Side-chain swaps in a minibinder against Trichomonas vaginalis profilin

The target is profilin from Trichomonas vaginalis: MSWSDQLVQLKTESTGCAIITQQGALCAKEGTWKATQDELLKYITYFTEPSPALSGLYYGGEKYICNQANTEMVFAMKGKQAVVLQKTKTLIIAGFTDGQFHPAALSASVGKVAQYLTSSNL

The starting binder is: MTDEEIFERLIPLLRQELRQIRRSGGERARRRGMRVLRNSAREAARSENISEETRRELQAFVNA

Computed backbone of the complex, before any changes:
Amino acid sequence: MSWSDQLVQLKTESTGCAIITQQGALCAKEGTWKATQDELLKYITYFTEPSPALSGLYYGGEKYICNQANTEMVFAMKGKQAVVLQKTKTLIIAGFTDGQFHPAALSASVGKVAQYLTSSNL
Amino acid sequence: MTDEEIFERLIPLLRQELRQIRRSGGERARRRGMRVLRNSAREAARSENISEETRRELQAFVNA
Repeated sequence: MSWSDQLVQLKTESTGCAIITQQGALCAKEGTWKATQDELLKYITYFTEPSPALSGLYYGGEKYICNQANTEMVFAMKGKQAVVLQKTKTLIIAGFTDGQFHPAALSASVGKVAQYLTSSNL
Repeated sequence: MTDEEIFERLIPLLRQELRQIRRSGGERARRRGMRVLRNSAREAARSENISEETRRELQAFVNA
């Protein structure tokens, strides 16, 4: 499965998604992805120091309750909406659901892309 | 790892992707694959912290 196949699948399984470097540069953006640059830079810090994410994560200016944060993955919800972040060696794969997709399914979809990138030495 | 180093790893992946898209059997699949590839390359080429050589390579995918 290829770069395009992975992104097409993630796009169809999320309301919006992005892939960013750990310096905040975009490598991909599909669907409706509303994180600001300041929010993205903050997300990057969580993979070094996860504890601040547990006080809340902001996406599109709205506060999400963070249910899980560690150096590999961050998962936050607001009602039926969710943001999932998963780190690889060089990148962060991000997904958002407005409730149209179940948060657990979103997490699995983000994880598949992360696994693909890891196997590609990214 | 710097953005330049990351994109140096990404470019071979995108180059392999371009070859695979061009060998796809269906026109719909090729168009969808190229749209995603071009969109990814376009976003990456906007990065401020990459060399002009790397930016040119990424832009070549946009124009492919």

Every structure and binding outcome here is a prediction drawn from a computed model of the interface, and none has been measured.

Q: Should I prioritize a mutant with M to L at position 1 and R to A at position 9?

A: No, predicted binding falls. The binder's L1 keeps methionine's backbone hydrogen bond to target Q23 and its contact with T90. Binder A9 loses arginine's hydrogen bond to the backbone of target N121 and only grazes L122, while binder L10 leaves target C27. Position 9 looks the likelier cause, though this pair cannot establish that. The starting design remains the running best.

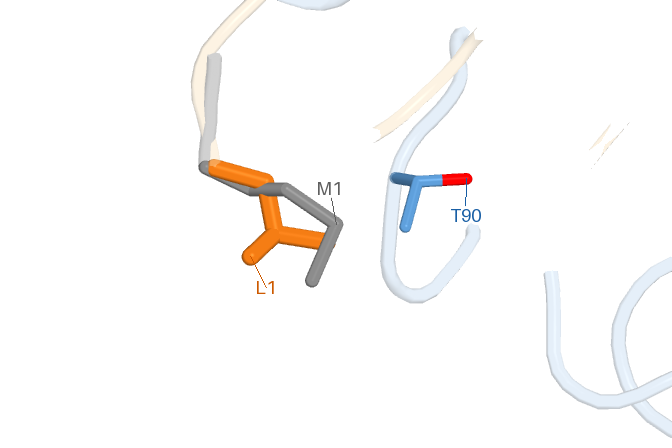
M to L at position 1 beside target T90, with the old side chain gray, the new one orange and the target's residues blue. Dashes in these pictures mark polar contacts in a single prediction; the text follows the consensus of the predictions, so the two can differ.

Q: How does L to W at position 13 affect recognition of the target?

A: Predicted recognition suffers badly. Binder L13 rests against target S120, whereas the mutant cannot be placed reliably on the target. The large indole ring may not fit where leucine does.

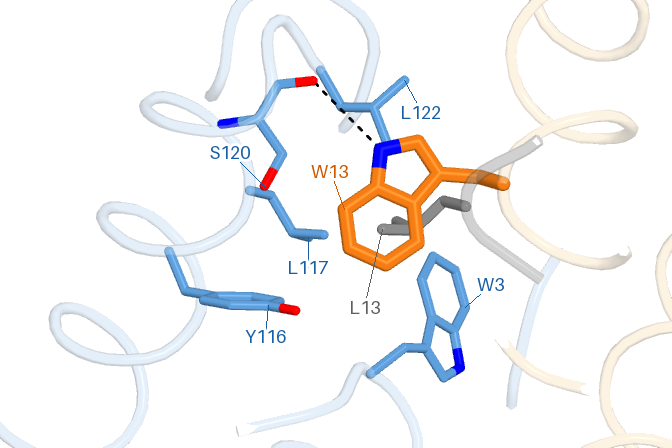
L to W at position 13, with target W3, Y116, L117, S120 and L122.

Q: Can you tell me whether A to E at position 44 damages the interface?

A: Yes, binding is predicted to suffer greatly. A44, in the binder's second helix, makes a backbone-to-backbone hydrogen bond with target L26, and the mutant has no trustworthy bound structure. So close an approach probably leaves little room for a long, charged side chain.

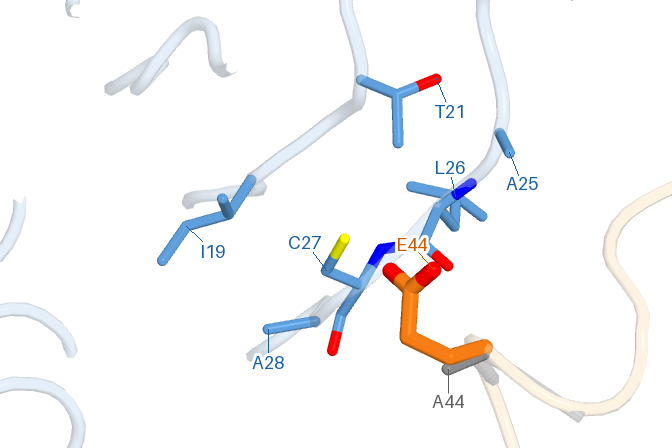
A to E at position 44, laid onto the earlier design's pose, with target T21, A25, L26 and C27.

Q: Is M to Q at position 1 worth prioritizing?

A: Not particularly; predicted binding is about the same. Binder Q1 keeps the backbone hydrogen bond to target Q23 but gives up the packing against T90, which suggests that this packing contributes little.

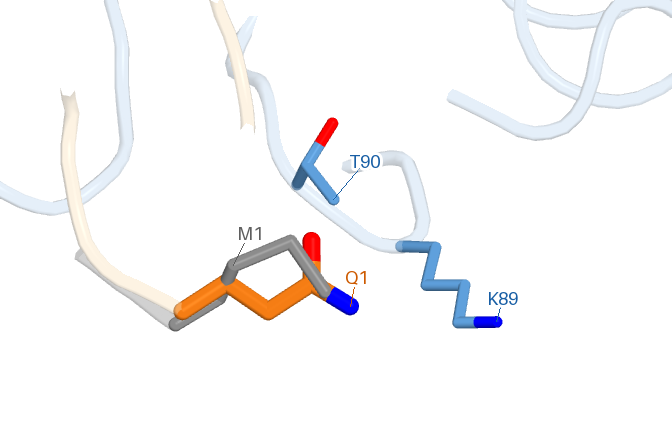
M to Q at position 1, with target K89 and T90.

Q: What does F to Y at position 7 do to recognition?

A: Modelled recognition drops sharply. F7, in the binder's first helix, lies against target T21, A25 and C27, and with tyrosine the binding arrangement becomes uncertain. The added hydroxyl may crowd this patch or be buried without a hydrogen-bond partner.

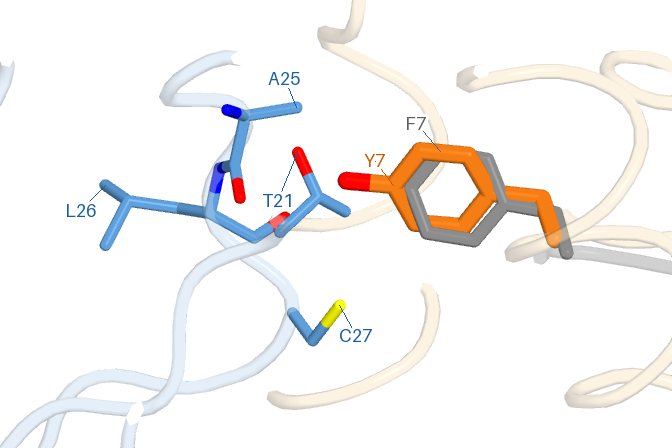
F to Y at position 7, laid onto the earlier design's pose, with target T21, A25, L26 and C27.

Q: Does R to A at position 9, on its own, harm the interface?

A: Yes, binding is expected to suffer. Alanine removes a positive charge near target K89, but also the hydrogen bond to the N121 backbone and most of the contact with L122. Binder L13 loses target S120, and binder A44 loses its bond to target L26. Arginine's reach apparently outweighs any repulsion, and this swap could account for the earlier double mutant's decline.

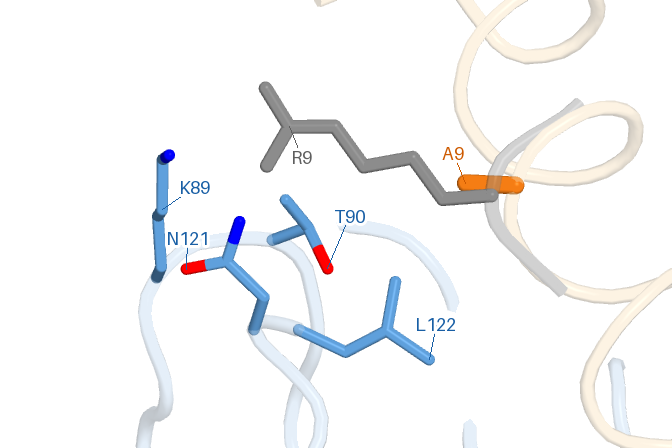
R to A at position 9, with target K89, T90, N121 and L122.

Q: Should I favor G to S at position 33 together with A to S at position 44?

A: Yes, predicted binding rises, and this mutant becomes the running best. Binder S44 hydrogen-bonds to the backbone of target C27, replacing the bond to L26, and binder S40 gains a bond to the same residue's backbone. Binder S33 only brushes target S4, where glycine made a backbone hydrogen bond. Binder L10 leaves target C27, and binder E17 loses some contact with target W3. The new bonds plausibly outweigh these losses, but neither swap can take the credit alone.

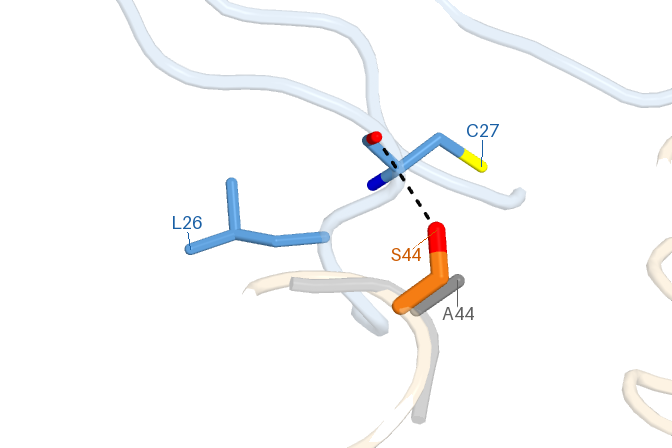
A to S at position 44, with target L26 and C27.

Q: Could you help me understand the effect of R to K at position 9?

A: Predicted recognition looks essentially the same, so arginine stays. Binder K9 still bonds to the backbone of target N121 and leans on L122, suggesting that either long, basic side chain serves. The close approach to target K89 disappears, while binder E17 comes near the similarly charged target D5.

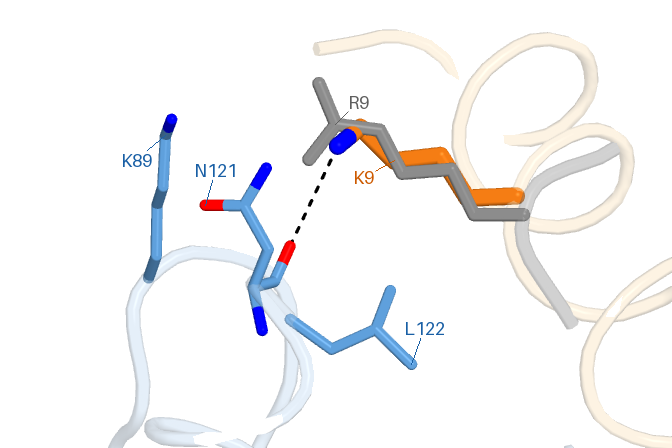
R to K at position 9, with target K89, N121 and L122.

Q: Would S to K at position 33 damage the interface?

A: No, it is predicted to benefit binding, and it joins the running best. Where serine hardly reaches target S4, binder K33 packs against it and forms a salt bridge with target D5. Lysine's length and positive charge seem well matched to this acidic spot.

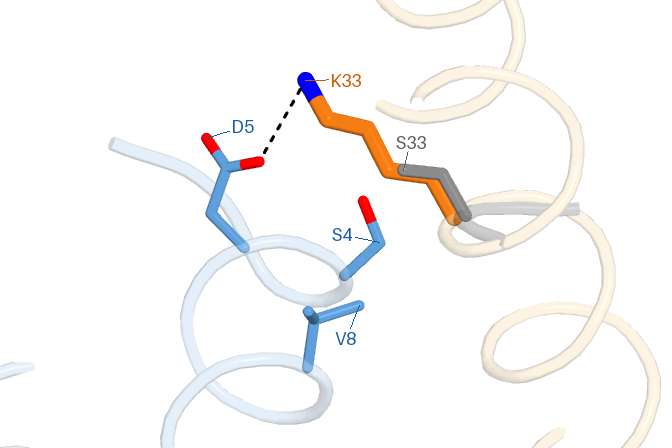
S to K at position 33, with target S4, D5 and V8.

Q: Should I prioritize R to K at position 9 combined with Q to E at position 20?

A: There is no particular reason to; computed binding is about unchanged. Binder K9 again preserves the contacts with target N121 and L122. Binder Q20 only skims target S2, and E20 has no steady partner, so little seems at stake there. Neither swap is kept.

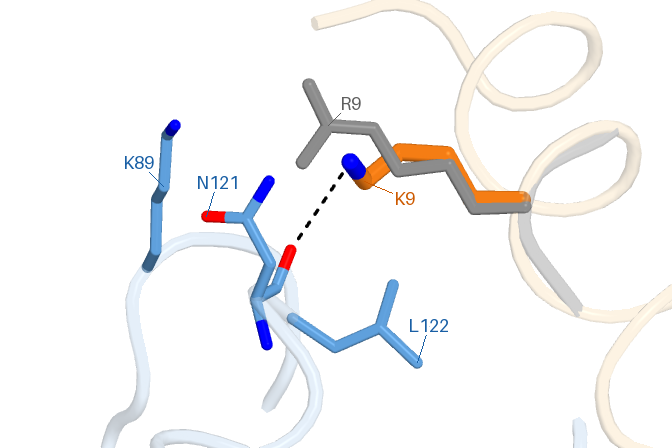
R to K at position 9, shown with target K89, N121 and L122.

Q: How does recognition respond to E to D at position 17?

A: Predicted recognition improves greatly, and the swap enters the running best. Binder D17 keeps the hydrogen bonds to target S2 and S4, bonds to the backbone of S4 in place of W3's, and extends its packing to S2 and W3. It also avoids glutamate's closeness to target D5. Elsewhere, binder R9 adds a bond to target N121, and binder L13 regains target S120. The shorter acid probably lets the helix sit more snugly, with less repulsion.

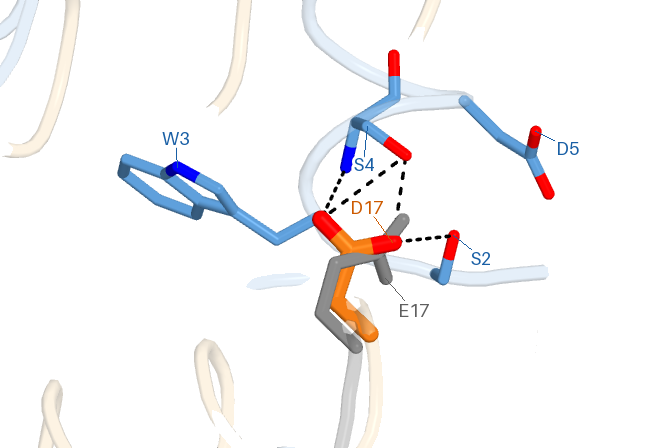
E to D at position 17, with target S2, W3, S4 and D5.

Q: Does M to A at position 1 weaken the interface?

A: No, binding is expected to hold. Binder A1 loses target T90 but retains the bond to Q23, which uses the binder's backbone and so needs no particular side chain. Binder R9 drops its added bond to target N121 at no evident cost. Methionine stays.

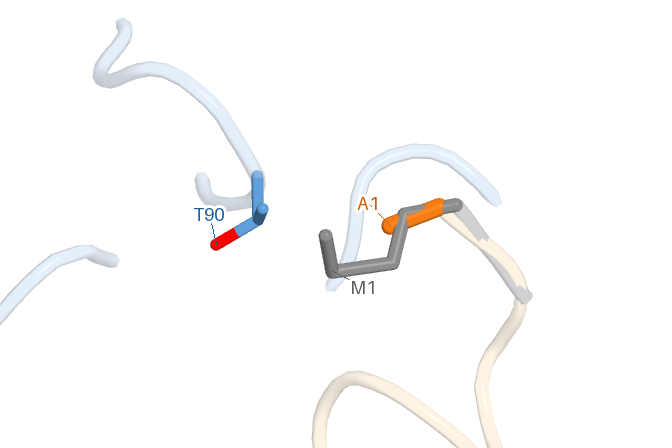
M to A at position 1, with target T90.

Q: Does S to V at position 44 deserve priority when choosing binders to make?

A: No, predicted binding falls. Valine touches target C27 but has no hydroxyl to bond with its backbone. Binder L10 gains contact with target C27, while binder F7 loses target A25 and binder R9 loses a bond to target N121. Nonpolar contact appears to be a poor substitute for serine's hydrogen bond.

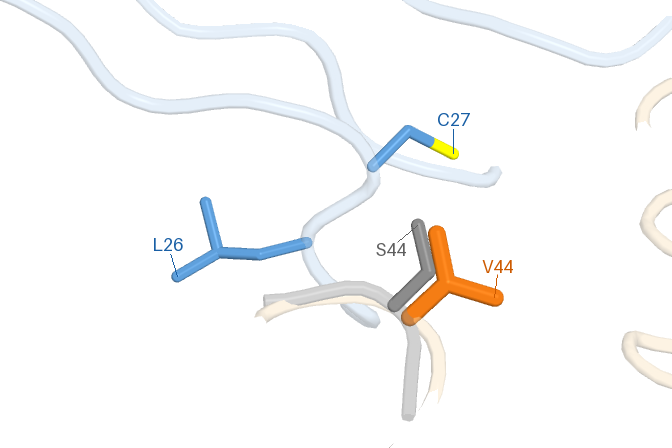
S to V at position 44, with target L26 and C27.

Q: What is the effect of L to M at position 14 on recognition?

A: Modelled recognition is much the same, and leucine stays. Both side chains lie against target W3, which seems to accept either hydrophobic partner. Binder L10 picks up target C27, while binder F7 and V36 lose target A25 and E30 respectively, and binder R9 loses a bond to target N121.

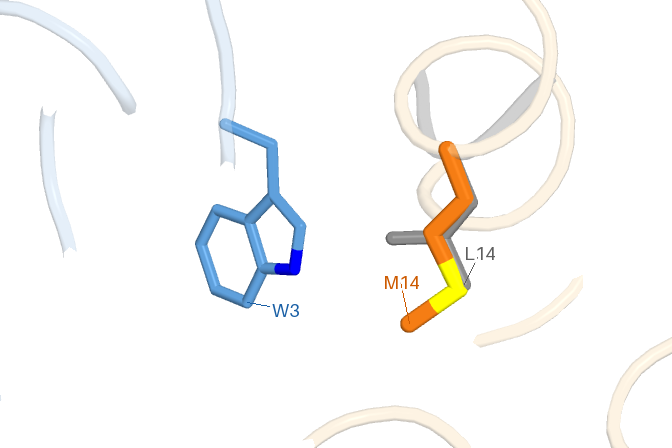
L to M at position 14, with target W3.

Q: Can you tell me whether R to N at position 32 harms the interface?

A: No harm is predicted; binding holds about level. Binder R32 rests on target V8, which the shorter asparagine scarcely reaches, so this contact is probably peripheral. The running best is unchanged.

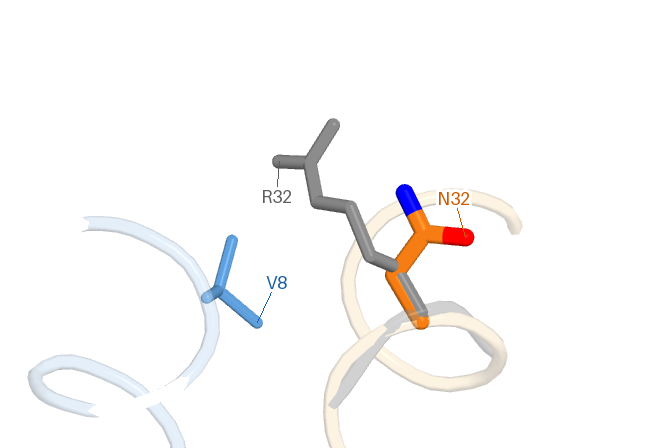
R to N at position 32, with target V8.

Q: Should I prioritize M to F at position 1?

A: Not especially; predicted binding hardly moves. Binder F1 keeps the contacts with target Q23 and T90 and adds packing against K89. Binder L10 gains target C27, but binder D3 and F7 lose their packing on target Q23 and A25 respectively. These changes may cancel or simply matter little, and the swap is not kept.

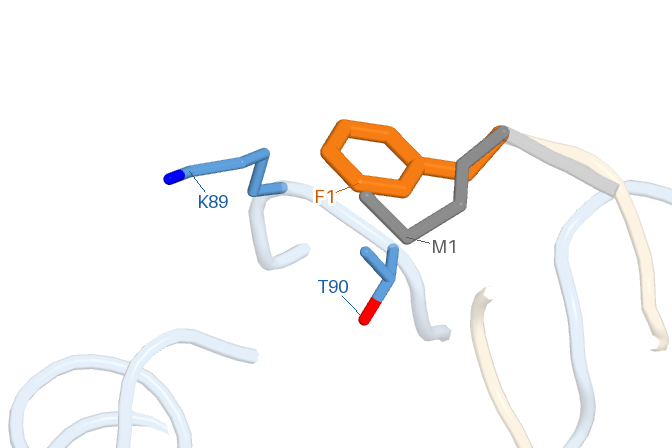
M to F at position 1, with target K89 and T90.

Q: How do S to Y at position 40 and S to W at position 44 together affect recognition?

A: Predicted recognition suffers severely. Both binder serines bond to the backbone of target C27, and binder S40 also bonds to target W3 and nestles against W3 and A28. The mutant yields no dependable complex. Bulky rings probably push the helix away from the target's strand, though the blame cannot be divided between them.

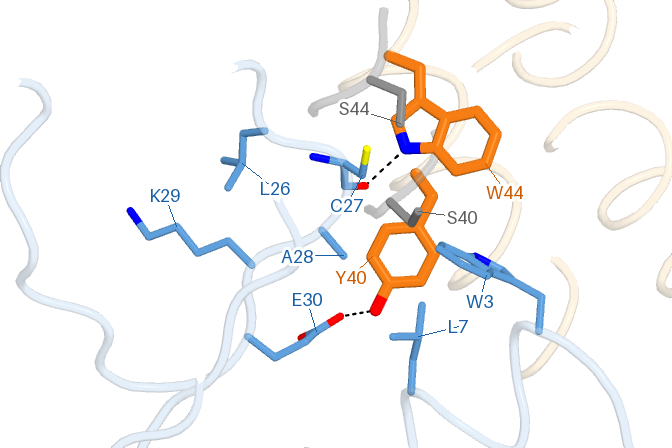
S to Y at position 40 and S to W at position 44, with target W3, L7 and L26 through E30.

Q: Does M to F at position 1 with R to K at position 32 damage the interface?

A: No, binding is predicted to stay about the same. Binder F1 again adds target K89 to its contacts, and binder K32 rests on target V8 as arginine does. Binder L10 gains target C27, and binder F7 loses target A25. Neither swap is carried forward.

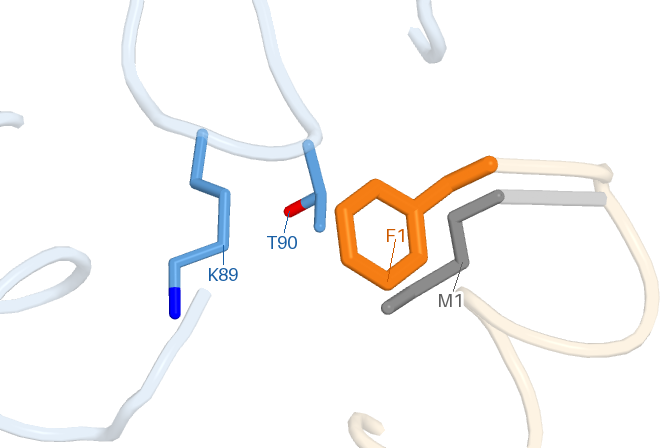
M to F at position 1, shown with target K89 and T90.

The best design overall carries E to D at position 17, G to K at position 33 and A to S at position 44. It has a confidently modelled interface and is predicted to bind far better than the start. Its sequence is: MTDEEIFERLIPLLRQDLRQIRRSGGERARRRKMRVLRNSARESARSENISEETRRELQAFVNA

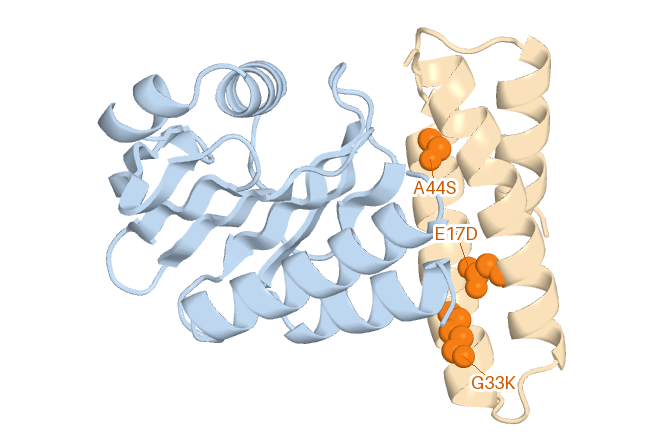
The whole final complex, with the target pale blue, the binder pale orange and the side chains that differ from the start as orange spheres.

Q: What does this target want from a binder?

A: Around target S2 through D5, the predictions favor a short, hydrogen-bonding aspartate at binder position 17 and a lysine at 33 to pair with target D5. Against the backbone of target C27, they favor small serines at binder positions 40 and 44. On the binder's first helix, they favor phenylalanine at 7, leucine at 13, leucine or methionine at 14 against target W3, and arginine or lysine at 9 to reach target N121 and L122.

Binder positions 1, 20 and 32 appear tolerant of the swaps tried. The predictions argue against tyrosine at 7, alanine at 9, tryptophan at 13, valine or glutamate at 44, and large aromatic rings at 40 and 44 together.